The target was copper resistance protein C from Pseudomonas syringae pv. tomato.

Target sequence: HPKLVSSTPAEGSEGAAPAKIELHFSENLVTQFSGAKLVMTAMPGMEHSPMAVKAAVSGGGDPKTMVITPASPLTAGTYKVDWRAVSSDTHPITGSVTFKVK

Starting binder sequence: SLEREFMRAVERTFNAMNRLIDRVERRFKAANGGEPTREQKEFLQLMLRAQQAFLEAMGELAEFLKRLLAQ

Predicted complex (target, then binder):
């Protein structure tokens, strides 16, 4: 089963707007069955319902890496990446990474 | 509350902008029978930048509104 090993930005981190979000998994991914969605869940000081943020999902050259590239620079707020990872064992695993942009 | 009403309006506007951007992209692709041209991609990018500017402005208003209501 694929596991999320690390991410950039890290879970729970706060920092500058990333140009890209990297998810590093324990196993090679089957790209056509793997993916992610990027949502914004809060503006500074105000939580809200998830708003879908346009982003491209691609492989990182490394078959264990998924890259999420926002279509435009992220504004300050709280973001969540909802990801789905599928490896050769075909069992999908889902999870999320949450980070803040200041 | 006023804060909740404000955020609902922001959410609705943001989502409408997403739908408009998608519609414009589809119209460009349909017109070309393929991918958007470089100039059409520049227009789509400008739409995305306008959406980002909207969020920045609404974030500033949200913080200001919270301060005013907290007294």
């Amino acid at each position: 089963h694929p596991k999320l090993v690390s991410s950039t930005p890290a879970e729970g981190s706060e920092g500058a707007a990333p140009a890209k979000i990297e998810l590093h998994f324990s196993e090679n991914l089957v790209t056509q069955f793997s993916g992610a969605k990027l949502v914004m869940t809060a503006m500074p000081g105000m939580e809200h319902s998830p708003m879908a943020v346009k982003a491209a999902v691609s492989g990182g050259g490394d078959p264990k890496t998924m890259v999420i590239t926002p279509a435009s620079p992220l504004t300050a707020g709280t973001y969540k990446v909802d990801w789905r990872a599928v490896s050769s064992d075909t069992h999908p695993i889902t999870g999320s990474v949450t980070f803040k942009v200041k | 509350s006023l804060e909740r009403e404000f955020m609902r309006a922001v959410e609705r506007t943001f989502n409408a902008m997403n739908r408009l951007i998608d519609r414009v992209e589809r119209r460009f692709k349909a017109a070309n029978g393929g991918e958007p041209t470089r100039e059409q991609k520049e227009f789509l990018q400008l739409m995305l930048r306008a959406q980002q500017a909207f969020l920045e402005a609404m974030g500033e208003l949200a913080e200001f509104l919270k301060r005013l209501l907290a007294q």

All structures and binding effects described here came from calculation, not from experiment.

The first mutant changed F to M at position 14, in helix 1 of the binder, and was a poorer predicted binder than the starting sequence. The phenylalanine ring had rested against target M51 and A52, whereas methionine reached only M51. Nearby, binder E11 lost its contacts with target H48 and S49, although binder F6 and L55 gained contacts with target M46 and M40, respectively. A flexible chain may have covered this loop less well than a broad ring. The starting design remained the parent sequence.

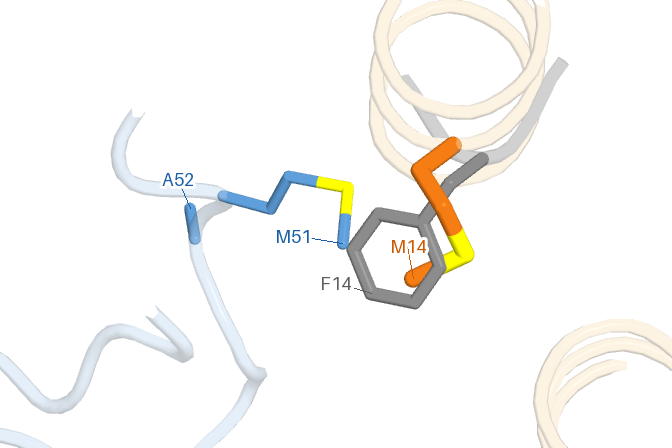
F to M at position 14, with the old side chain in gray, the new one in orange, and target M51 and A52 in blue. Here and below, any dashes link polar atoms that lie close in one sampled model; a bond that most other predictions lack is treated as absent in the text.

Changing F to W at position 54, in helix 2, gave a mutant that was probably inferior by the score. Neither ring made a lasting contact with the target, so any effect was presumably indirect. Elsewhere, binder L55 gained a contact with target M40 and binder E56 lost one with target T75. The edit was not kept.

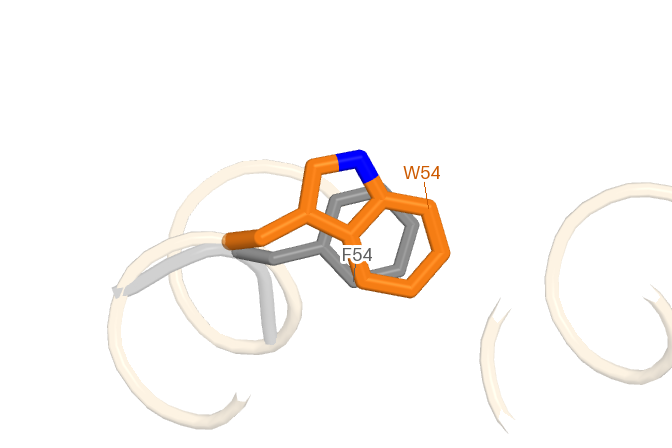
F to W at position 54, with no target residue near enough to be drawn.

The next mutant combined V to M at position 10, E to L at position 11 and L to Q at position 55, and scored about level with the parent sequence. Binder V10 had grazed target M43, while binder M10 had no stable partner. Binder L11 still lay against target H48 and M51 but lacked the glutamate's hydrogen bond to the backbone of target S49. Binder Q55 kept the contact with target T75, added a hydrogen bond to it and reached target M51. Gains and losses may have offset each other, and none of the edits was retained.

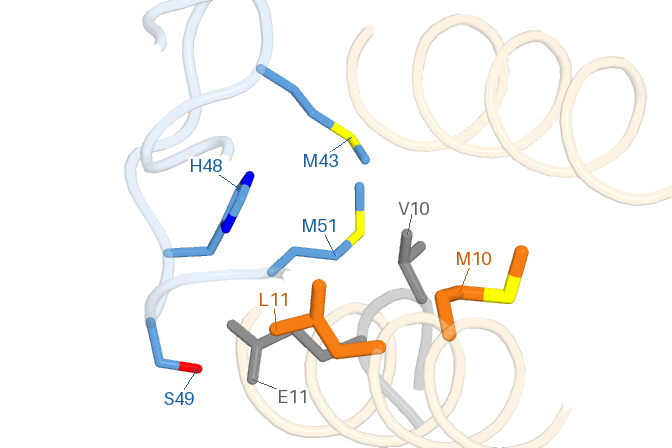
E to L at position 11 and V to M at position 10, with target M43, H48, S49 and M51.

E to S at position 11 was neither favored nor disfavored by the calculation. The short serine touched only target M51, giving up target H48 and S49 and the backbone hydrogen bond. Binder L55 gained a contact with target M51, and binder E63 lost one with target P44. The glutamate's additional contacts thus appeared dispensable. The parent sequence stayed as it was.

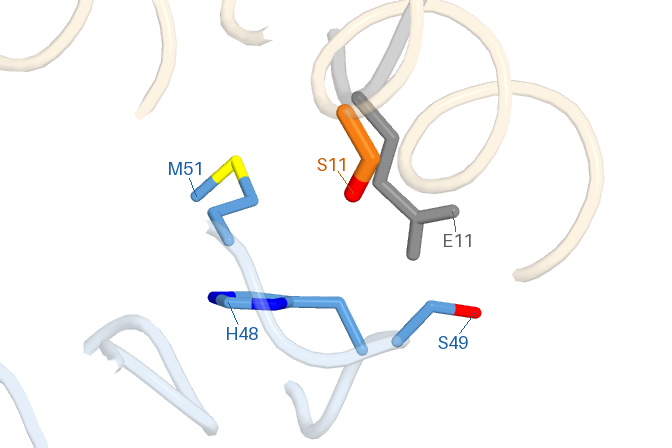
E to S at position 11, beside target H48, S49 and M51.

Pairing M to Q at position 17 with E to R at position 56 also left predicted binding about the same. Binder position 17 had no persistent target contact in either form, and binder R56 leaned on target T75 as the glutamate had, suggesting that charge mattered little there. Binder F6 and L65 picked up target M46, while binder K66 lost its hydrogen bond to the backbone of target G45. Both edits were set aside.

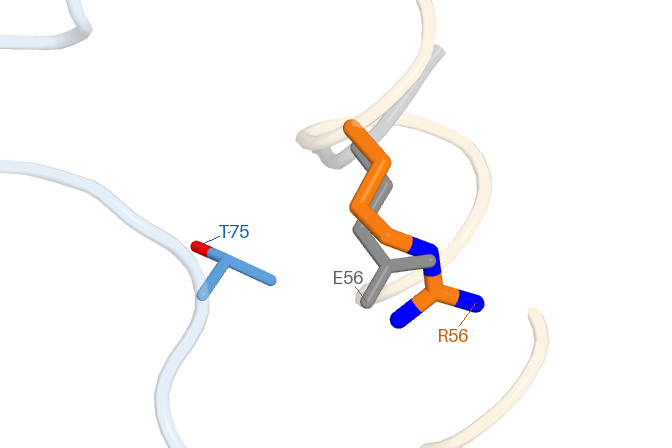
E to R at position 56, next to target T75.

A mutant with F to L at position 14, L to H at position 48 and Q to N at position 52 was strongly disfavored by the calculation. Binder F14 had covered target M51 and A52, binder L48 had met target K54 and A71, and binder Q52 had touched target T75. The mutant could not be placed reliably on the target. Altering both helices at once may have removed too much support, but no single edit could be blamed. All were discarded.

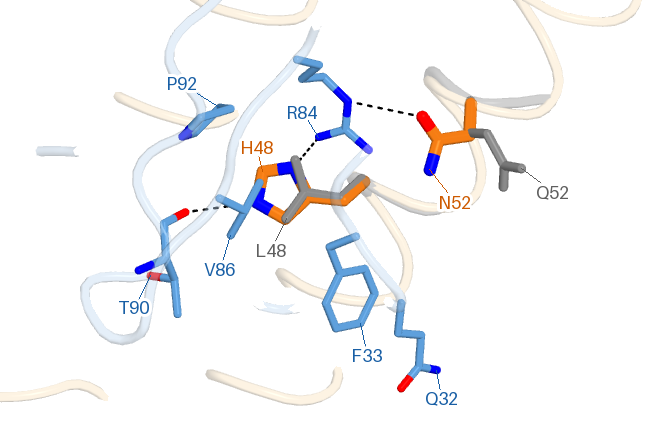
L to H at position 48 and Q to N at position 52, with the old binder overlaid on the new pose near target Q32, F33, R84, V86, T90 and P92.

F to W at position 14, Q to R at position 45 and L to A at position 68 together made little difference to the score. Binder W14 lay against target M51 and formed a hydrogen bond to the backbone of target A52. However, binder R45 lacked the glutamine's hydrogen bond to the backbone of target A71, and binder E11 let go of target H48 and S49. Binder position 68 had no regular target partner before or after. The combination was not carried forward.

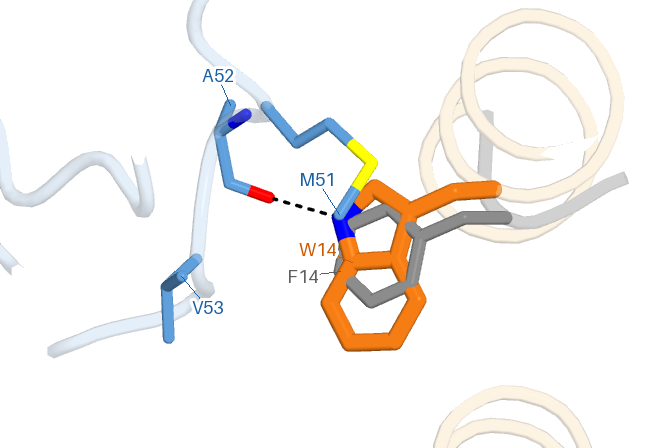
F to W at position 14, with target M51, A52 and V53.

With D to E at position 22, E to S at position 56 and E to M at position 63, the mutant was a comparable predicted binder. Binder E22 lacked the aspartate's salt bridge to target K54, but binder E25 formed one instead, perhaps compensating. Binder S56 only brushed target T75, and binder M63 met target P44 as the glutamate had. The parent sequence was retained.

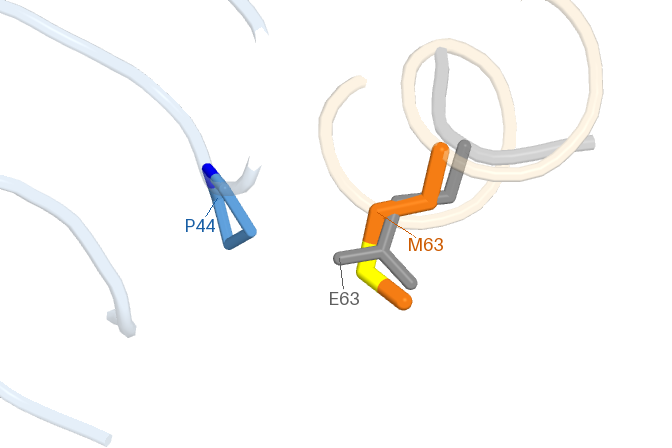
E to M at position 63, beside target P44.

F to W at position 14, as a single edit, was favored by the calculation. Tryptophan preserved the contact with target M51 and again hydrogen-bonded to the backbone of target A52. Its indole NH can donate to an exposed loop carbonyl, which phenylalanine cannot do, and this plausibly explained the gain. Binder L55 also met target M40, while binder E63 lost target P44. In the earlier combination, the edits at positions 45 and 68, singly or together, had apparently cancelled the benefit. The W14 mutant became the parent sequence.

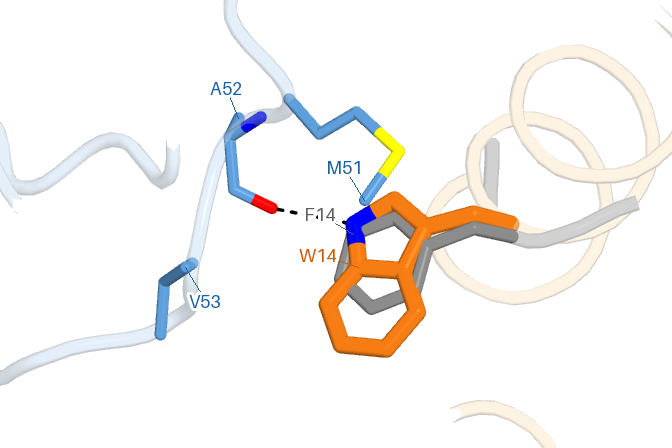
F to W at position 14, alongside target M51, A52 and V53.

Changing A to L at position 62, in helix 2, produced a better predicted binder. Both side chains contacted target M46, and binder K66 lost its contact with that residue. No new partner accounted for the gain, but leucine may have buried the hydrophobic methionine more fully than a methyl group could. L62 entered the parent sequence.

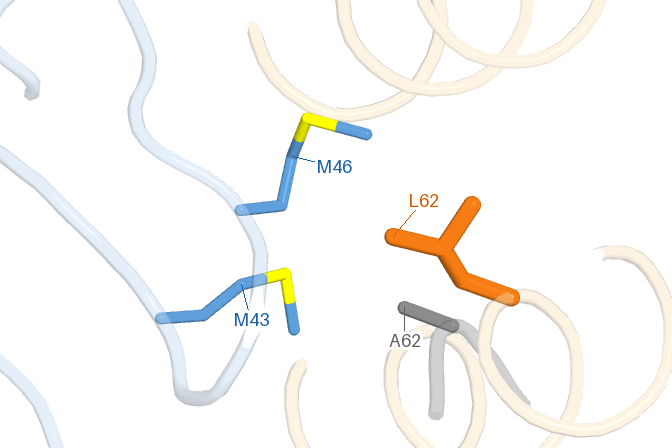
A to L at position 62, with target M43 and M46.

The mutant carrying L to V at position 48, E to R at position 56 and L to A at position 61 was superior by the score. Binder V48 kept target K54 and A71, binder R56 kept target T75, and binder position 61 still had no lasting partner. Binder W14 now reached target V53, while binder E11 sat less closely against target S49. The helices may have settled differently, but the contacts did not clearly explain the gain or single out an edit. All three were carried forward.

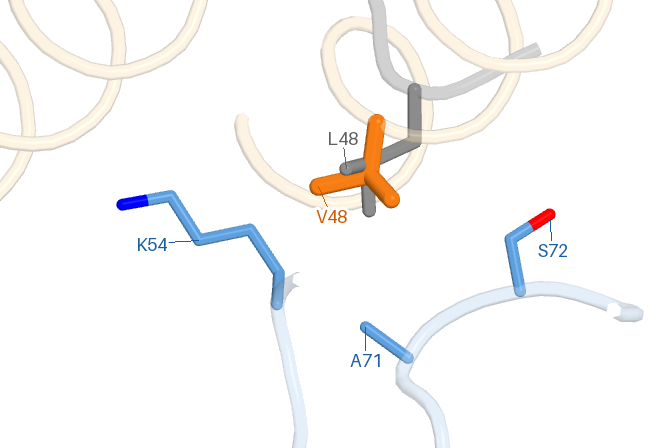
L to V at position 48, with target K54, A71 and S72.

V to Y at position 48 was disfavored by the calculation. Tyrosine met target K54 and A71, as valine had, but binder N18 and I21 no longer rested on target K54, and binder W14 lost target V53. The bulky ring may have displaced helix 1, outweighing new hydrogen bonds from binder Q52 to target T75. Valine was kept.

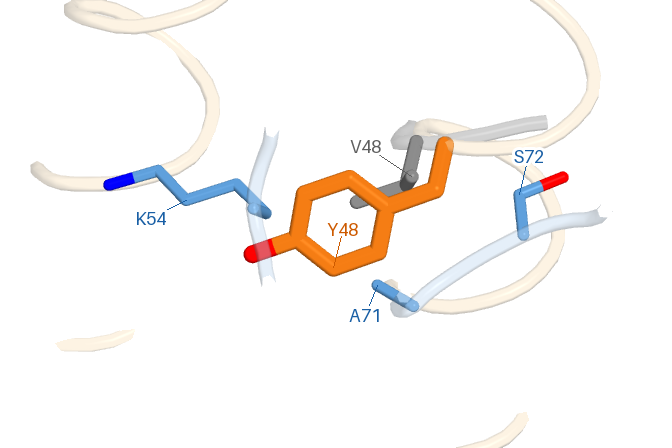
V to Y at position 48, beside target K54, A71 and S72.

Combining W to N at position 14, R to Q at position 49 and K to R at position 66 gave a much poorer predicted binder, with no dependable placement on the target. Binder W14 had engaged target M51, A52 and V53, binder R49 had only skimmed target S72, and binder K66 had hydrogen-bonded to the backbone of target G45. Loss of the large ring was a plausible cause, although it was not isolated. The edits were dropped.

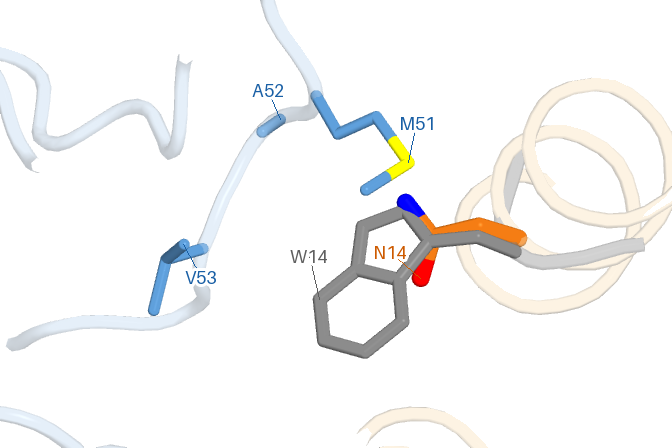
W to N at position 14, with target M51, A52 and V53.

V to Y at position 48, G to Q at position 59 and L to F at position 62 made a mutant far inferior by the score. Binder Y48 kept target K54 and A71. Binder Q59 pressed on target M43, which glycine had hardly reached, and hydrogen-bonded to target T75 and the A76 backbone. Binder F62 added target M43 to M46. Yet binder N18 and I21 again lost target K54, and binder L55 lost target M43. Three larger side chains may have crowded the interface despite adding contacts. None was adopted.

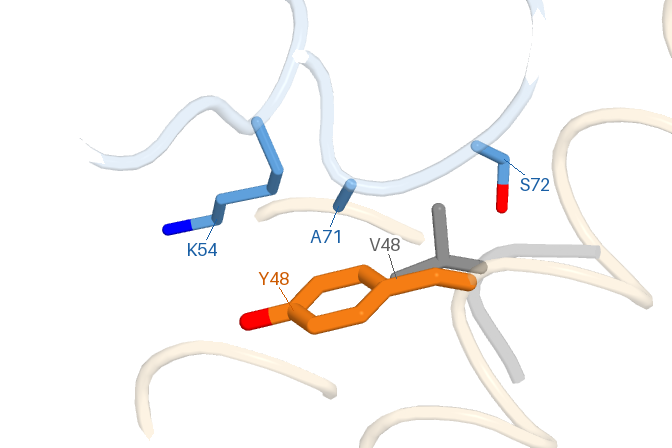
V to Y at position 48, near target K54, A71 and S72.

Q to M at position 52 with K to R at position 66 was favored by the calculation. Binder Q52 had only grazed target V53, S72, P73 and T75, whereas methionine nestled against target L74 and T75. Binder L55 also gained target T75, and binder R56 hydrogen-bonded to the backbone of target P73. Binder R66 lost the lysine's hydrogen bond and merely brushed target G45 and M46. Closer hydrophobic packing may have helped, though the edits were not tested separately. Both joined the parent sequence.

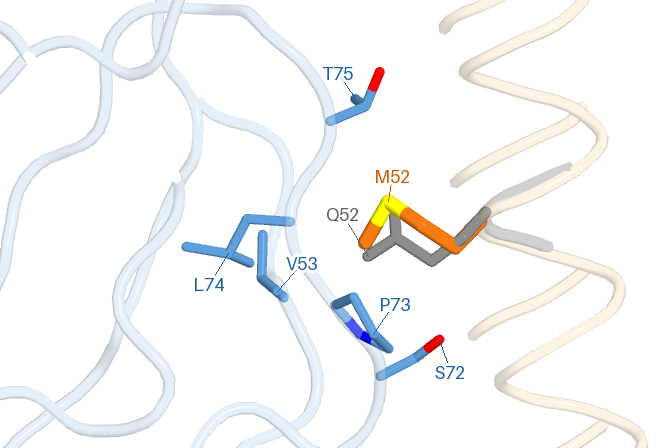
Q to M at position 52, with target V53, S72, P73, L74 and T75.

A mutant with E to Y at position 11, V to W at position 48 and R to F at position 66 was a poorer predicted binder. Binder Y11 touched target S49 and M51 but lost target H48 and the backbone hydrogen bond. Binder W48 kept its partners and added a hydrogen bond from its backbone to target S72, and binder F66 met target M46. Target K54 lost binder I21 and switched its salt bridge from binder D22 to E25. Bulk at position 48 may again have interfered, although its share was uncertain. The parent sequence was kept.

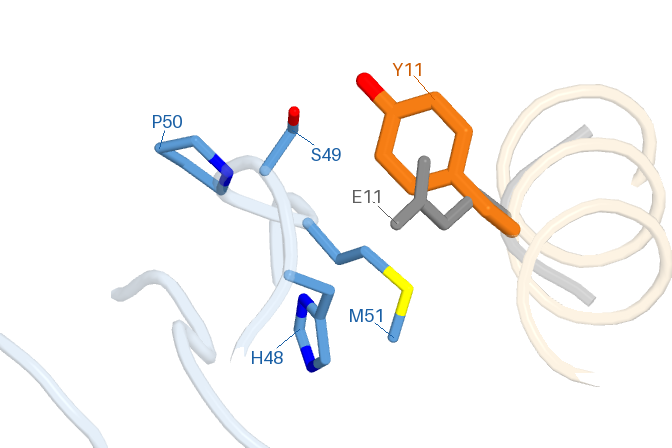
E to Y at position 11, with target H48, S49, P50 and M51.

The best design overall carried W14, V48, M52, R56, A61, L62 and R66. It was a far better predicted binder than the starting sequence, with a confidently modelled interface.

Final binder sequence: SLEREFMRAVERTWNAMNRLIDRVERRFKAANGGEPTREQKEFLQLMVRAQMAFLRAMGEALEFLRRLLAQ

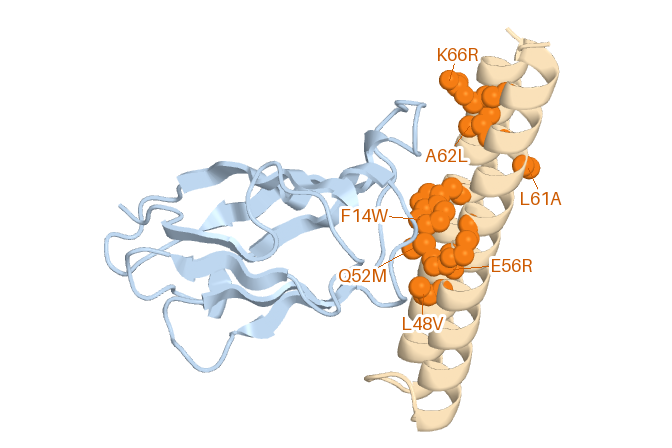
The final complex, with the target in pale blue, the binder in pale orange and side chains differing from the start as orange spheres.

The predictions favored hydrophobic coverage of the target's methionine-rich loops, supplemented by hydrogen bonds to their backbone. Single edits supported tryptophan at binder position 14, beside target M51 and A52, and leucine at 62, against target M46. Combined edits supported compact valine at 48 and methionine at 52, the latter against target L74 and T75. Binder M7 and L55 covered target methionines, while binder N18, I21 and the acidic D22 surrounded target K54. Binder positions 11 and 56 appeared tolerant. The calculation disfavored mutants that lacked an aromatic ring at 14, placed a bulky ring at 48, or enlarged positions 48, 59 and 62 together.